A binder for this site had to satisfy acidic, basic and exposed hydrophobic side chains crowded together on helices and their connecting loops, where a charge that suits one residue can repel its neighbor. The target was an RNA polymerase sigma-70 region 4 domain-containing protein from Chloroflexota, and the binder was an antibody Fv, numbered sequentially along each chain. All structures were computed, and changes in binding reflect a model's assessment of each interface rather than measurements.

Target: MPNISDNTLHQLDALNNWLGAVYGEGTAFGTLLLDAGFSEAEIEQIKRQHLSEFLQAVIDLMAGYTDLSNEWRNRLMVQHYGLIDGKPVALHAIGDSVGVNEHRIRQLVKKRLDLYRDPKRQAKFQYDFAAIGRRLLDNESSSQG

Starting design and first incumbent: VH: DVQLQESGPSLVKPSQTLSLTCSVTGDSISKKDGSWIRKFPGNRLEYMGYVDEDGDTYYNPSLKSRISITRDTSKNQYYLDLNSVTTEDTATYYCANNGPSYWGQGTLVTVSA VL: DIVLTQSPATLSVTPGNSVSLSCRASQSVYIYLHWYQQKSHESPRLLIKFASMLVSGIPSRFSGSGSGTDFTLSINSVETEDFGMYFCQQTNQFALTFGGGTKLEIK

The predicted pose of the binder on its target:
């Protein structure tokens, strides 16, 4: 049985909170994949055997959507939700660390979330999110090259 | 193919405003960030600031009282204004768009009396 | 401001040999560290993003490693086209900053 680290489980919780913020309450890793056409068995297989790889690929995907010049704004959102290390950080603590008041940090994080709430971005992210899952399942069933 | 091209004066007098234009072809700037970076003699790079897809600006604190970055999405252009220049502002100025980074070829601006 | 210190300032190498370039941050930048190459008379080009992600179209002889404060760009079997300046850049925190650069030159 695969051994899933505490850090990986905390990262999954962080992702689910972020998905809820972007897609609406009740949206999570599993429900987003169900909506993309995965079976419950496939979702369970990803969780049991590929979760760490999946979560890392999601972080890489989000980085790919962001210009490097704007990455520090993206980092504020990522840090608040704890997407990298599974450890969310309060807005006031982020503000203290970068010398910006909490209200401004809240505005910046909201702007980043609103970018992902655009319907075209939601659809593209769901498609790319599902593509990660398909790739990981296909790699497991394929003979090595 | 995305291409960026800087244009503007190559010589500016001290105390004047340095104004540069970045023309972008091959993609729309409306959903992208536009950055200005300069390279001083001696190969030191300085990130000056950027304007994001919402039109919000972020400036290097070292320049905040002198710098303005704007854009015009209908002309597909970014603009840099740097006020009250001195000889220390002599550098090659680059505009850049997106990551992977698409950088312009750079334009040398000399500040001299 | 986060200071990025690159070492060595200059690295002389014979083509075919491998090299490692160092970038050290004054405080943690997690994985938000990127590597650029600038050849003579050219614009900078992104090689590695987020410490270790090779950019599409960049030769596989380039690789990046590290997290936190200590980062390495490695070039396996240097080719003549690889000579030039190499810069690290952090995007963890504004103001965004570059390292001072490492010049890679032919021995």
């Amino acid at each position: 049985m695969p051994n899933i680290s505490d850090n990986t489980l905390h990262q999954l919780d962080a992702l689910n909170n972020w998905l809820g913020a972007v897609y609406g309450e009740g949206t999570a890793f599993g429900t987003l994949l169900l909506d993309a056409g995965f079976s419950e068995a496939e979702i369970e297989q990803i969780k049991r055997q590929h979760l760490s790889e999946f979560l890392q690929a999601v972080i890489d995907l989000m980085a790919g959507y962001t210009d490097l010049s704007n990455e520090w704004r993206n980092r504020l959102m990522v840090q608040h939700y704890g997407l990298i290390d599974g450890k969310p950080v309060a807005l006031h603590a982020i503000g203290d660390s970068v010398g910006v008041n909490e209200h401004r940090i809240r505005q910046l994080v909201k702007k980043r979330l609103d970018l992902y709430r655009d319907p075209k971005r939601q659809a593209k992210f769901q498609y790319d999110f599902a593509a990660i899952g398909r790739r990981l399942l296909d790699n497991e069933s394929s003979s090595q090259g | 193919d995305v291409q960026l091209q800087e244009s503007g004066p190559s010589l500016v007098k001290p105390s004047q405003t340095l104004s540069l234009t970045c023309s972008v072809t091959g993609d729309s700037i409306s959903k992208k960030d536009g950055s200005w970076i300069r390279k001083f003699p001696g190969n030191r790079l300085e990130y000056m600031g950027y304007v994001d897809e919402d039109g919000d600006t972020y400036y290097n604190p070292s320049l905040k009282s002198r710098i303005s970055i704007t854009r015009d999405t209908s002309k597909n252009q970014y603009y840099l204004d740097l006020n009250s220049v001195t000889t220390e502002d002599t550098a090659t100025y680059y505009c850049a768009n997106n990551g992977p980074s698409y950088w312009g070829q750079g334009t040398l601006v000399t500040v001299s009396a | 401001d986060i200071v990025l210190t690159q070492s060595p300032a200059t690295l002389s190498v014979t083509p075919g040999n491998s090299v490692s370039l160092s970038c050290r941050a004054s405080q943690s930048v997690y994985i938000y560290l990127h590597w650029y190459q600038q050849k003579s008379h050219e614009s900078p080009r992104l090689l590695i993003k987020f410490a270790s992600m090779l950019v599409s179209g960049i030769p596989s002889r380039f690789s990046g490693s590290g997290s936190g404060t200590d980062f390495t760009l490695s070039i396996n079997s240097v080719e003549t086209e690889d000579f030039g300046m190499y810069f690290c850049q952090q995007t963890n925190q504004f103001a965004l900053t570059f390292g001072g650069g490492t010049k890679l030159e032919i021995k």

## Step 1: Heavy-chain 33 and 54

Heavy-chain Asp33→Lys + Asp54→Trp was predicted to destabilize the complex severely. Asp33 had hydrogen-bonded to target Asp67, Ser69 and Asn70, despite sharing Asp67's charge, while Asp54 had grazed target Lys111. The variant had no reliable pose, so any benefit from relieving that repulsion could not be judged.

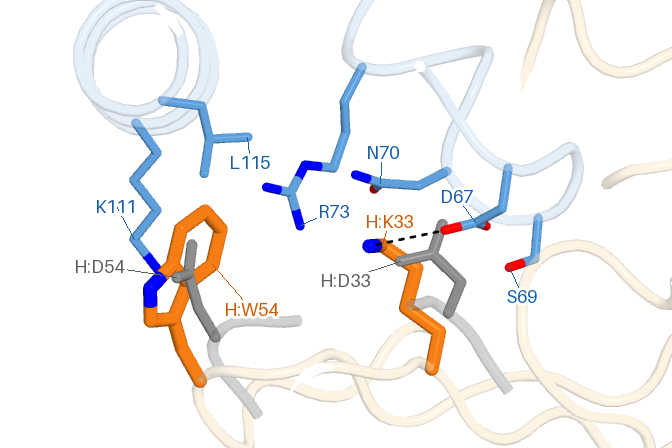
Heavy-chain Asp33→Lys + Asp54→Trp with target Asp67, Ser69, Asn70 and Lys111; old side chains are gray, new ones orange and target residues blue. Throughout, dashed lines are the polar contacts of just the one model drawn; the description keeps to bonds found in a majority of the models.

## Step 2: Heavy-chain 98, light-chain 31

Heavy-chain Asn98→Asp + light-chain Ile31→Phe improved predicted binding and became the incumbent. Ile31 had only brushed target Ile84, whereas the larger Phe packed against target Ile59, plausibly burying more hydrophobic surface. Position 98 remained in marginal contact with the target. Elsewhere, heavy-chain Asp52 gained a salt bridge to target Lys111, and light-chain Tyr30 engaged target Arg75.

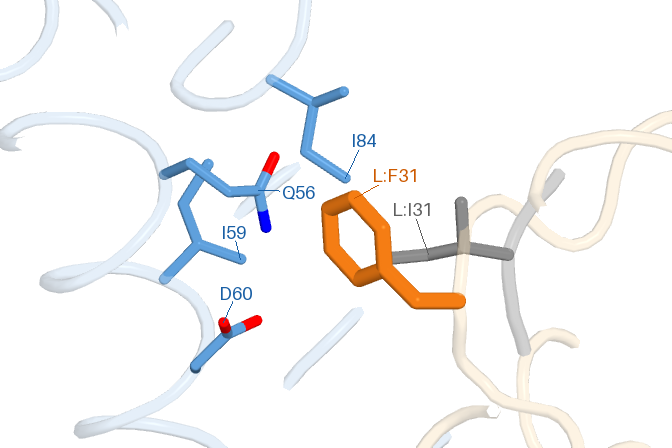
Light-chain Ile31→Phe with target Ile59 and Ile84.

## Step 3: Heavy-chain 100, light-chain 53

Heavy-chain Pro100→Leu + light-chain Met53→His ranked higher and was carried forward. Neither old residue had a steady contact in the incumbent. Leu100 merely grazed target Ser69 and His53 had no stable partner, so the contacts did not explain the gain.

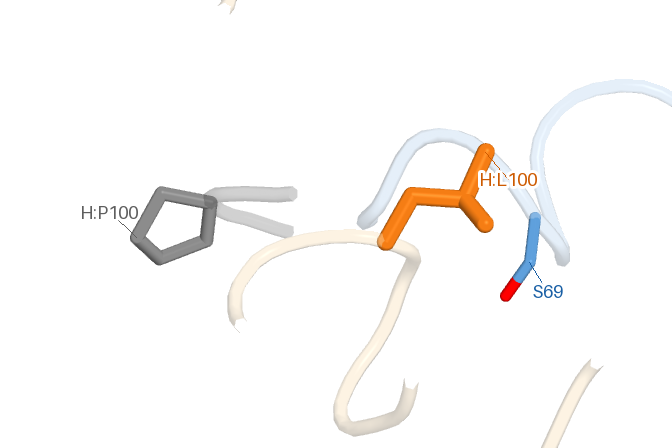
Heavy-chain Pro100→Leu with target Ser69, the old binder superposed on the new pose.

## Step 4: Heavy-chain 33, light-chain 31

Predicted affinity was much lower with heavy-chain Asp33→Gly + light-chain Phe31→Tyr, and the incumbent stayed. Gly gave up Asp33's hydrogen bond and packing with target Ser69. Tyr kept Phe31's contact with target Ile59 but lost Ala63. New hydrogen bonds from heavy-chain Asp98 to target Ser69 apparently did not compensate.

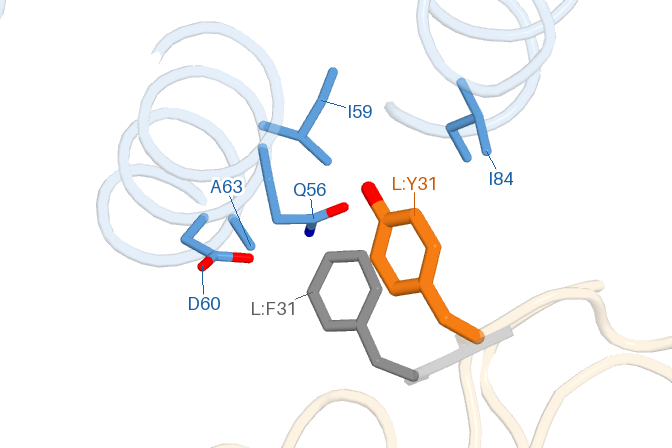
Light-chain Phe31→Tyr with target Ile59 and Ala63.

## Step 5: Heavy-chain 33, light-chain 52

Heavy-chain Asp33→Leu + light-chain Ser52→Lys was computed to be strongly unfavorable and was dropped. Leu packed against target Ser69 and Asn70 but lacked Asp33's hydrogen bond. Light-chain position 52 had no steady contact before or after, while light-chain Thr91 lost its packing against target Leu68. These changes left the size of the loss unexplained.

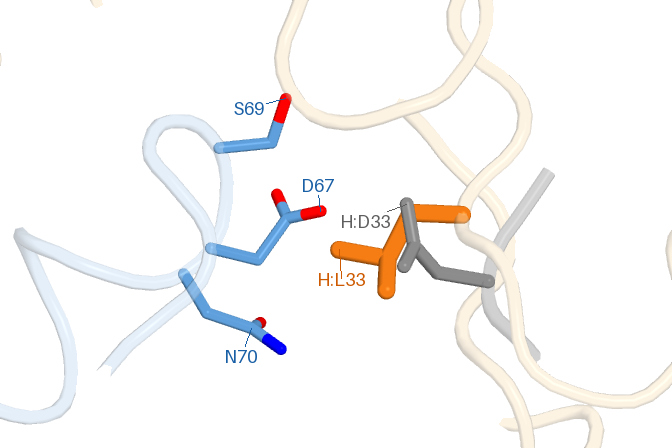
Heavy-chain Asp33→Leu with target Asp67, Ser69 and Asn70.

## Step 6: Heavy-chain 33 and 53

Heavy-chain Asp33→Leu + Glu53→Gln was predicted to stabilize the complex and became the incumbent. The pose shifted. Leu33 packed against target Ser69 and hydrogen-bonded to it through the main chain, without placing a negative charge near Asp67. Gln53 exchanged Glu's salt bridge to target Arg73 for packing against it, adding hydrogen bonds to Asn70 and the Ser69 backbone.

In the heavy chain, Asp54 now paired with target Arg73 and Arg104, and Asp98 bonded to the Ser69 backbone, while Tyr50 lost its hydrogen bonds and Asp52 its Arg73 bridge. The contrast with step 5 suggested that Leu33's value depended on the accompanying replacement.

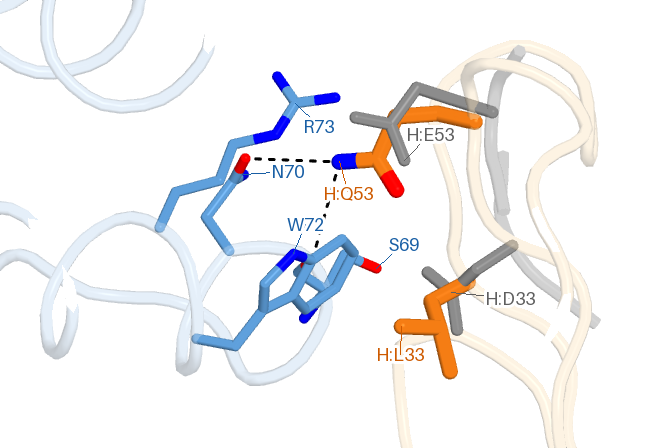
Heavy-chain Asp33→Leu + Glu53→Gln with target Ser69, Asn70 and Arg73, the old binder superposed on the new pose.

## Step 7: Heavy-chain 54, light-chain 34

Heavy-chain Asp54→Trp + light-chain His34→Asn ranked far lower and was discarded. Asp54 had formed salt bridges with target Arg73, Arg104 and Lys111, which a neutral indole cannot make, and His34 had hydrogen-bonded to target Glu71. As with Trp54 in step 1, no dependable pose emerged, although neither step tested it alone.

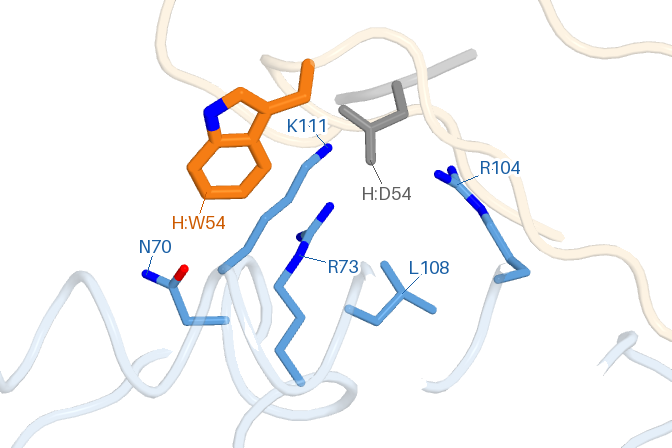
Heavy-chain Asp54→Trp with target Arg73, Arg104 and Lys111.

## Step 8: Heavy-chain 53 and 98

With heavy-chain Gln53→Met + Asp98→Trp, predicted binding was sharply reduced, leaving the incumbent in place. Both original residues had hydrogen-bonded to target Ser69, and Gln53 also to Asn70. The model could not place the variant confidently; larger or less polar side chains may have suited this polar loop poorly.

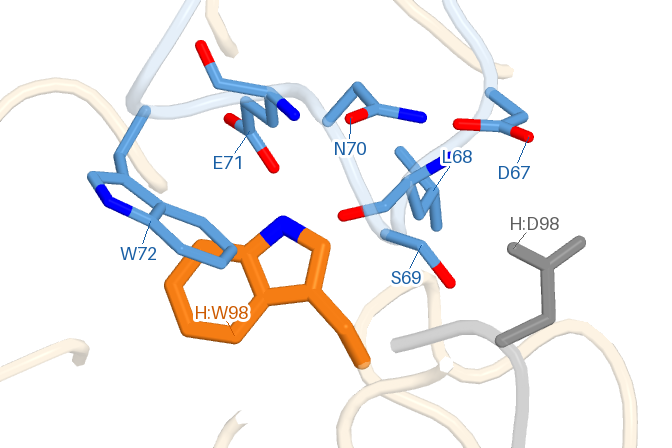
Heavy-chain Asp98→Trp with target Asp67, Ser69 and Asn70, the variant superposed on the earlier pose.

## Step 9: Light-chain 52 and 53

Light-chain Ser52→Lys + His53→Lys was computed to be highly unfavorable and was not kept. In the incumbent, His53 had come to pack against target Asp60, Ala63 and Gly64 and to bond with the Asp60 backbone; Ser52 had no steady partner. Both lysines only skimmed Asp60, forming no salt bridge, and light-chain Lys49 and Phe50 lost target Thr66 despite gains elsewhere. A flat ring may have fitted this surface better than a flexible cation, though Lys52 had also accompanied the loss in step 5.

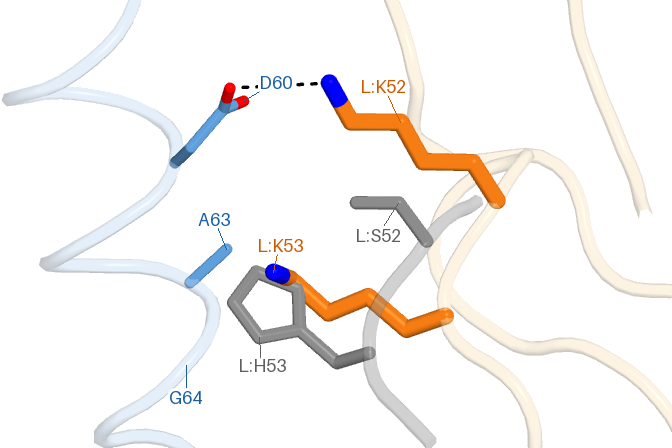
Light-chain Ser52→Lys + His53→Lys with target Asp60, Ala63 and Gly64.

## Step 10: Light-chain 50 and 91

Light-chain Phe50→Tyr + Thr91→Leu gave a far lower predicted affinity and was set aside. Phe50 had packed against target Ala63, Thr66, Leu68 and Glu71, while Thr91 had hydrogen-bonded to Glu71. No credible pose remained. Adding a hydroxyl to the packed ring, or removing one beside the carboxylate, could have been responsible.

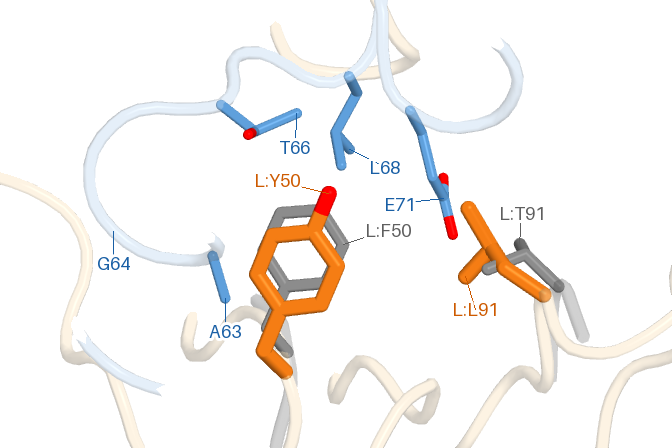
Light-chain Phe50→Tyr + Thr91→Leu with target Ala63, Thr66, Leu68 and Glu71, the variant superposed on the earlier pose.

## Step 11: Heavy-chain 101, light-chain 34

Heavy-chain Ser101→Gly + light-chain His34→Thr was predicted to destabilize the complex greatly, so the incumbent stood. Ser101 had only brushed target Leu68, whereas His34 had bonded to target Glu71. The new pose was unresolved. Thr, like Asn in step 7, may have been too short to reach the carboxylate.

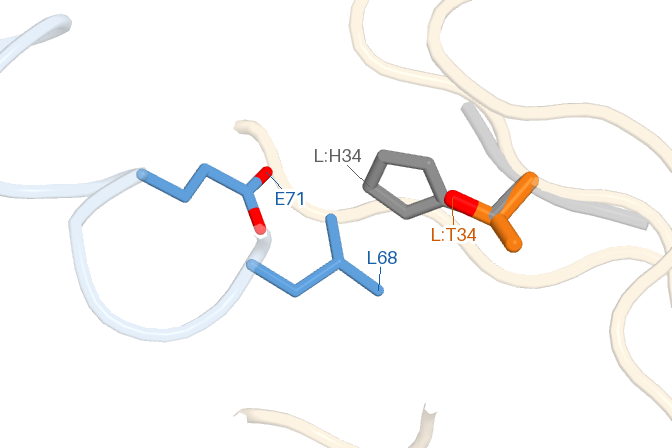
Light-chain His34→Thr with target Leu68 and Glu71, the variant superposed on the earlier pose.

## Step 12: Heavy-chain 32 and 53

Heavy-chain Lys32→Ser + Gln53→Leu ranked much lower and was rejected. Lys32's faint contacts with target Asp67 and Ser69 disappeared, and Leu53 kept none of Gln's interactions. Light-chain His34 also lost its bond to target Glu71. Together with Met53 in step 8, this suggested that the amide helped hold the pose.

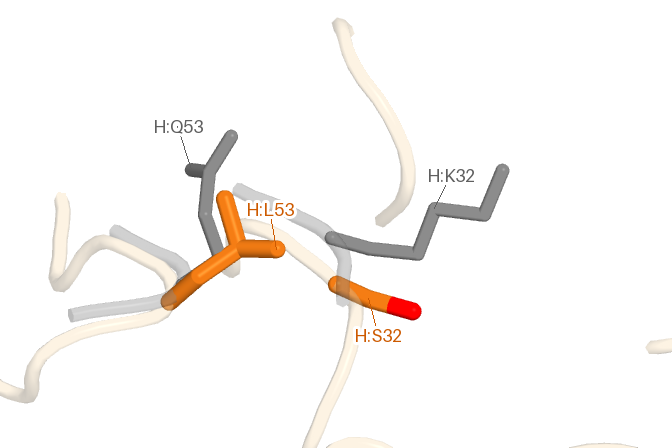
Heavy-chain Lys32→Ser + Gln53→Leu, the old binder superposed on the new pose, with no target residue close enough to draw.

## Step 13: Light-chain 30 and 31

Light-chain Tyr30→His + Phe31→His left predicted binding essentially unchanged, and the incumbent was retained. His30 packed against target Ile84 as Tyr had, but His31 only grazed Ile59, Ala63 and Ile84, where Phe had packed. Light-chain His34 again lost its bond to target Glu71, so that bond alone did not appear essential.

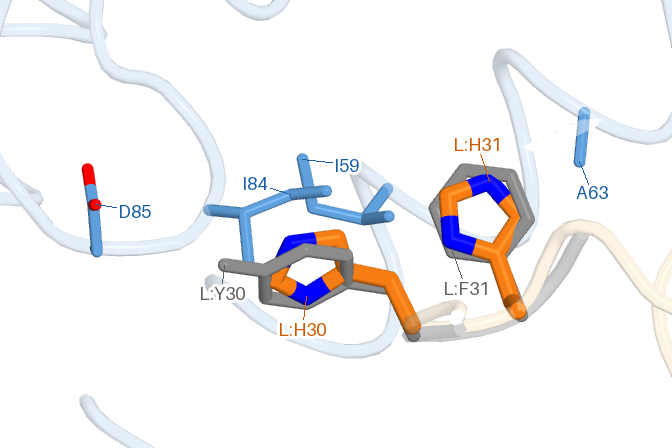
Light-chain Tyr30→His + Phe31→His with target Ile59, Ala63 and Ile84.

## Step 14: Light-chain 50 and 92

Predicted binding fell steeply with light-chain Phe50→Lys + Asn92→Tyr, which was not adopted. Asn92 had made little contact with target Arg75, whereas Phe50 had covered target Ala63, Thr66, Leu68 and Glu71. The variant could not be placed reliably. Lys, like Tyr in step 10, may have been too polar here, even with Glu71 nearby.

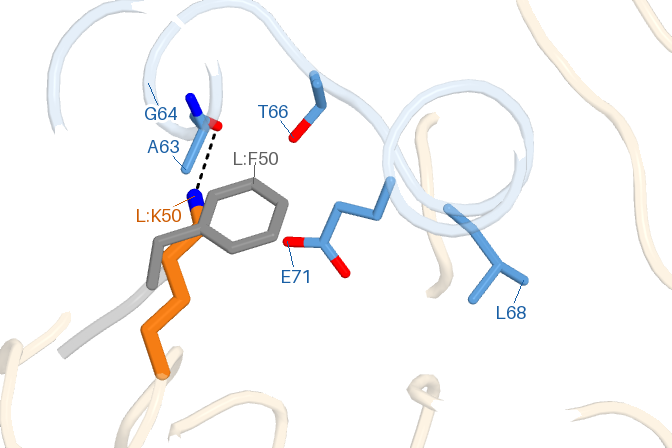
Light-chain Phe50→Lys with target Ala63, Thr66, Leu68 and Glu71.

## What the target wanted

The step 6 design was the best overall, carrying heavy-chain Leu33, Gln53, Asp98 and Leu100 and light-chain Phe31 and His53. It ranked far higher than the start, with moderate confidence in its predicted interface.

Final design: VH: DVQLQESGPSLVKPSQTLSLTCSVTGDSISKKLGSWIRKFPGNRLEYMGYVDQDGDTYYNPSLKSRISITRDTSKNQYYLDLNSVTTEDTATYYCANDGLSYWGQGTLVTVSA VL: DIVLTQSPATLSVTPGNSVSLSCRASQSVYFYLHWYQQKSHESPRLLIKFASHLVSGIPSRFSGSGSGTDFTLSINSVETEDFGMYFCQQTNQFALTFGGGTKLEIK

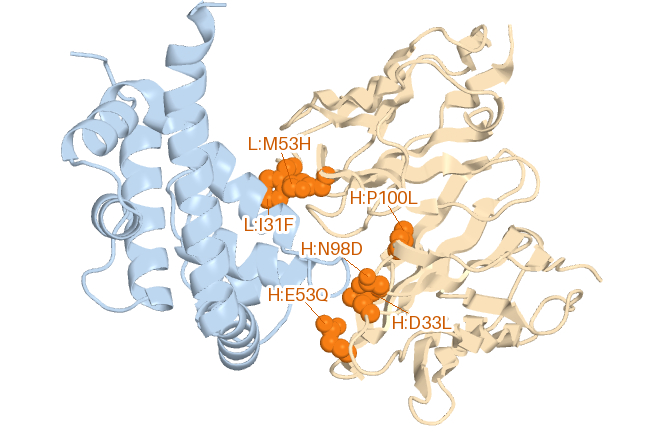
The final complex, with the target pale blue, the binder pale orange and side chains that differ from the start as orange spheres.

Because replacements came in pairs, each positional preference remained an inference. In the heavy chain, the predictions favored acidic Asp54 facing target Arg73, Arg104 and Lys111, supported by Asp56. At target Ser69 and Asn70, they favored hydrogen bonding from Gln53 and Asp98, with Leu33 packing alongside when paired with Gln53.

In the light chain, they favored a nonpolar ring at 50 over target Ala63 and Leu68, His53 against target Asp60 to Gly64, and His34 and Thr91 as partners for target Glu71. Rings at 30 and 31 covered target Ile59 and Ile84, where two histidines were tolerated but Tyr31, paired with heavy-chain Gly33, fared poorly.

The predictions argued against pairs introducing Trp at heavy-chain 54 or 98, hydrophobic residues at heavy-chain 53, shorter side chains at light-chain 34, Tyr at light-chain 50, or Lys at light-chain 50, 52 or 53. A nearby acidic target residue was not enough to make an added lysine favorable.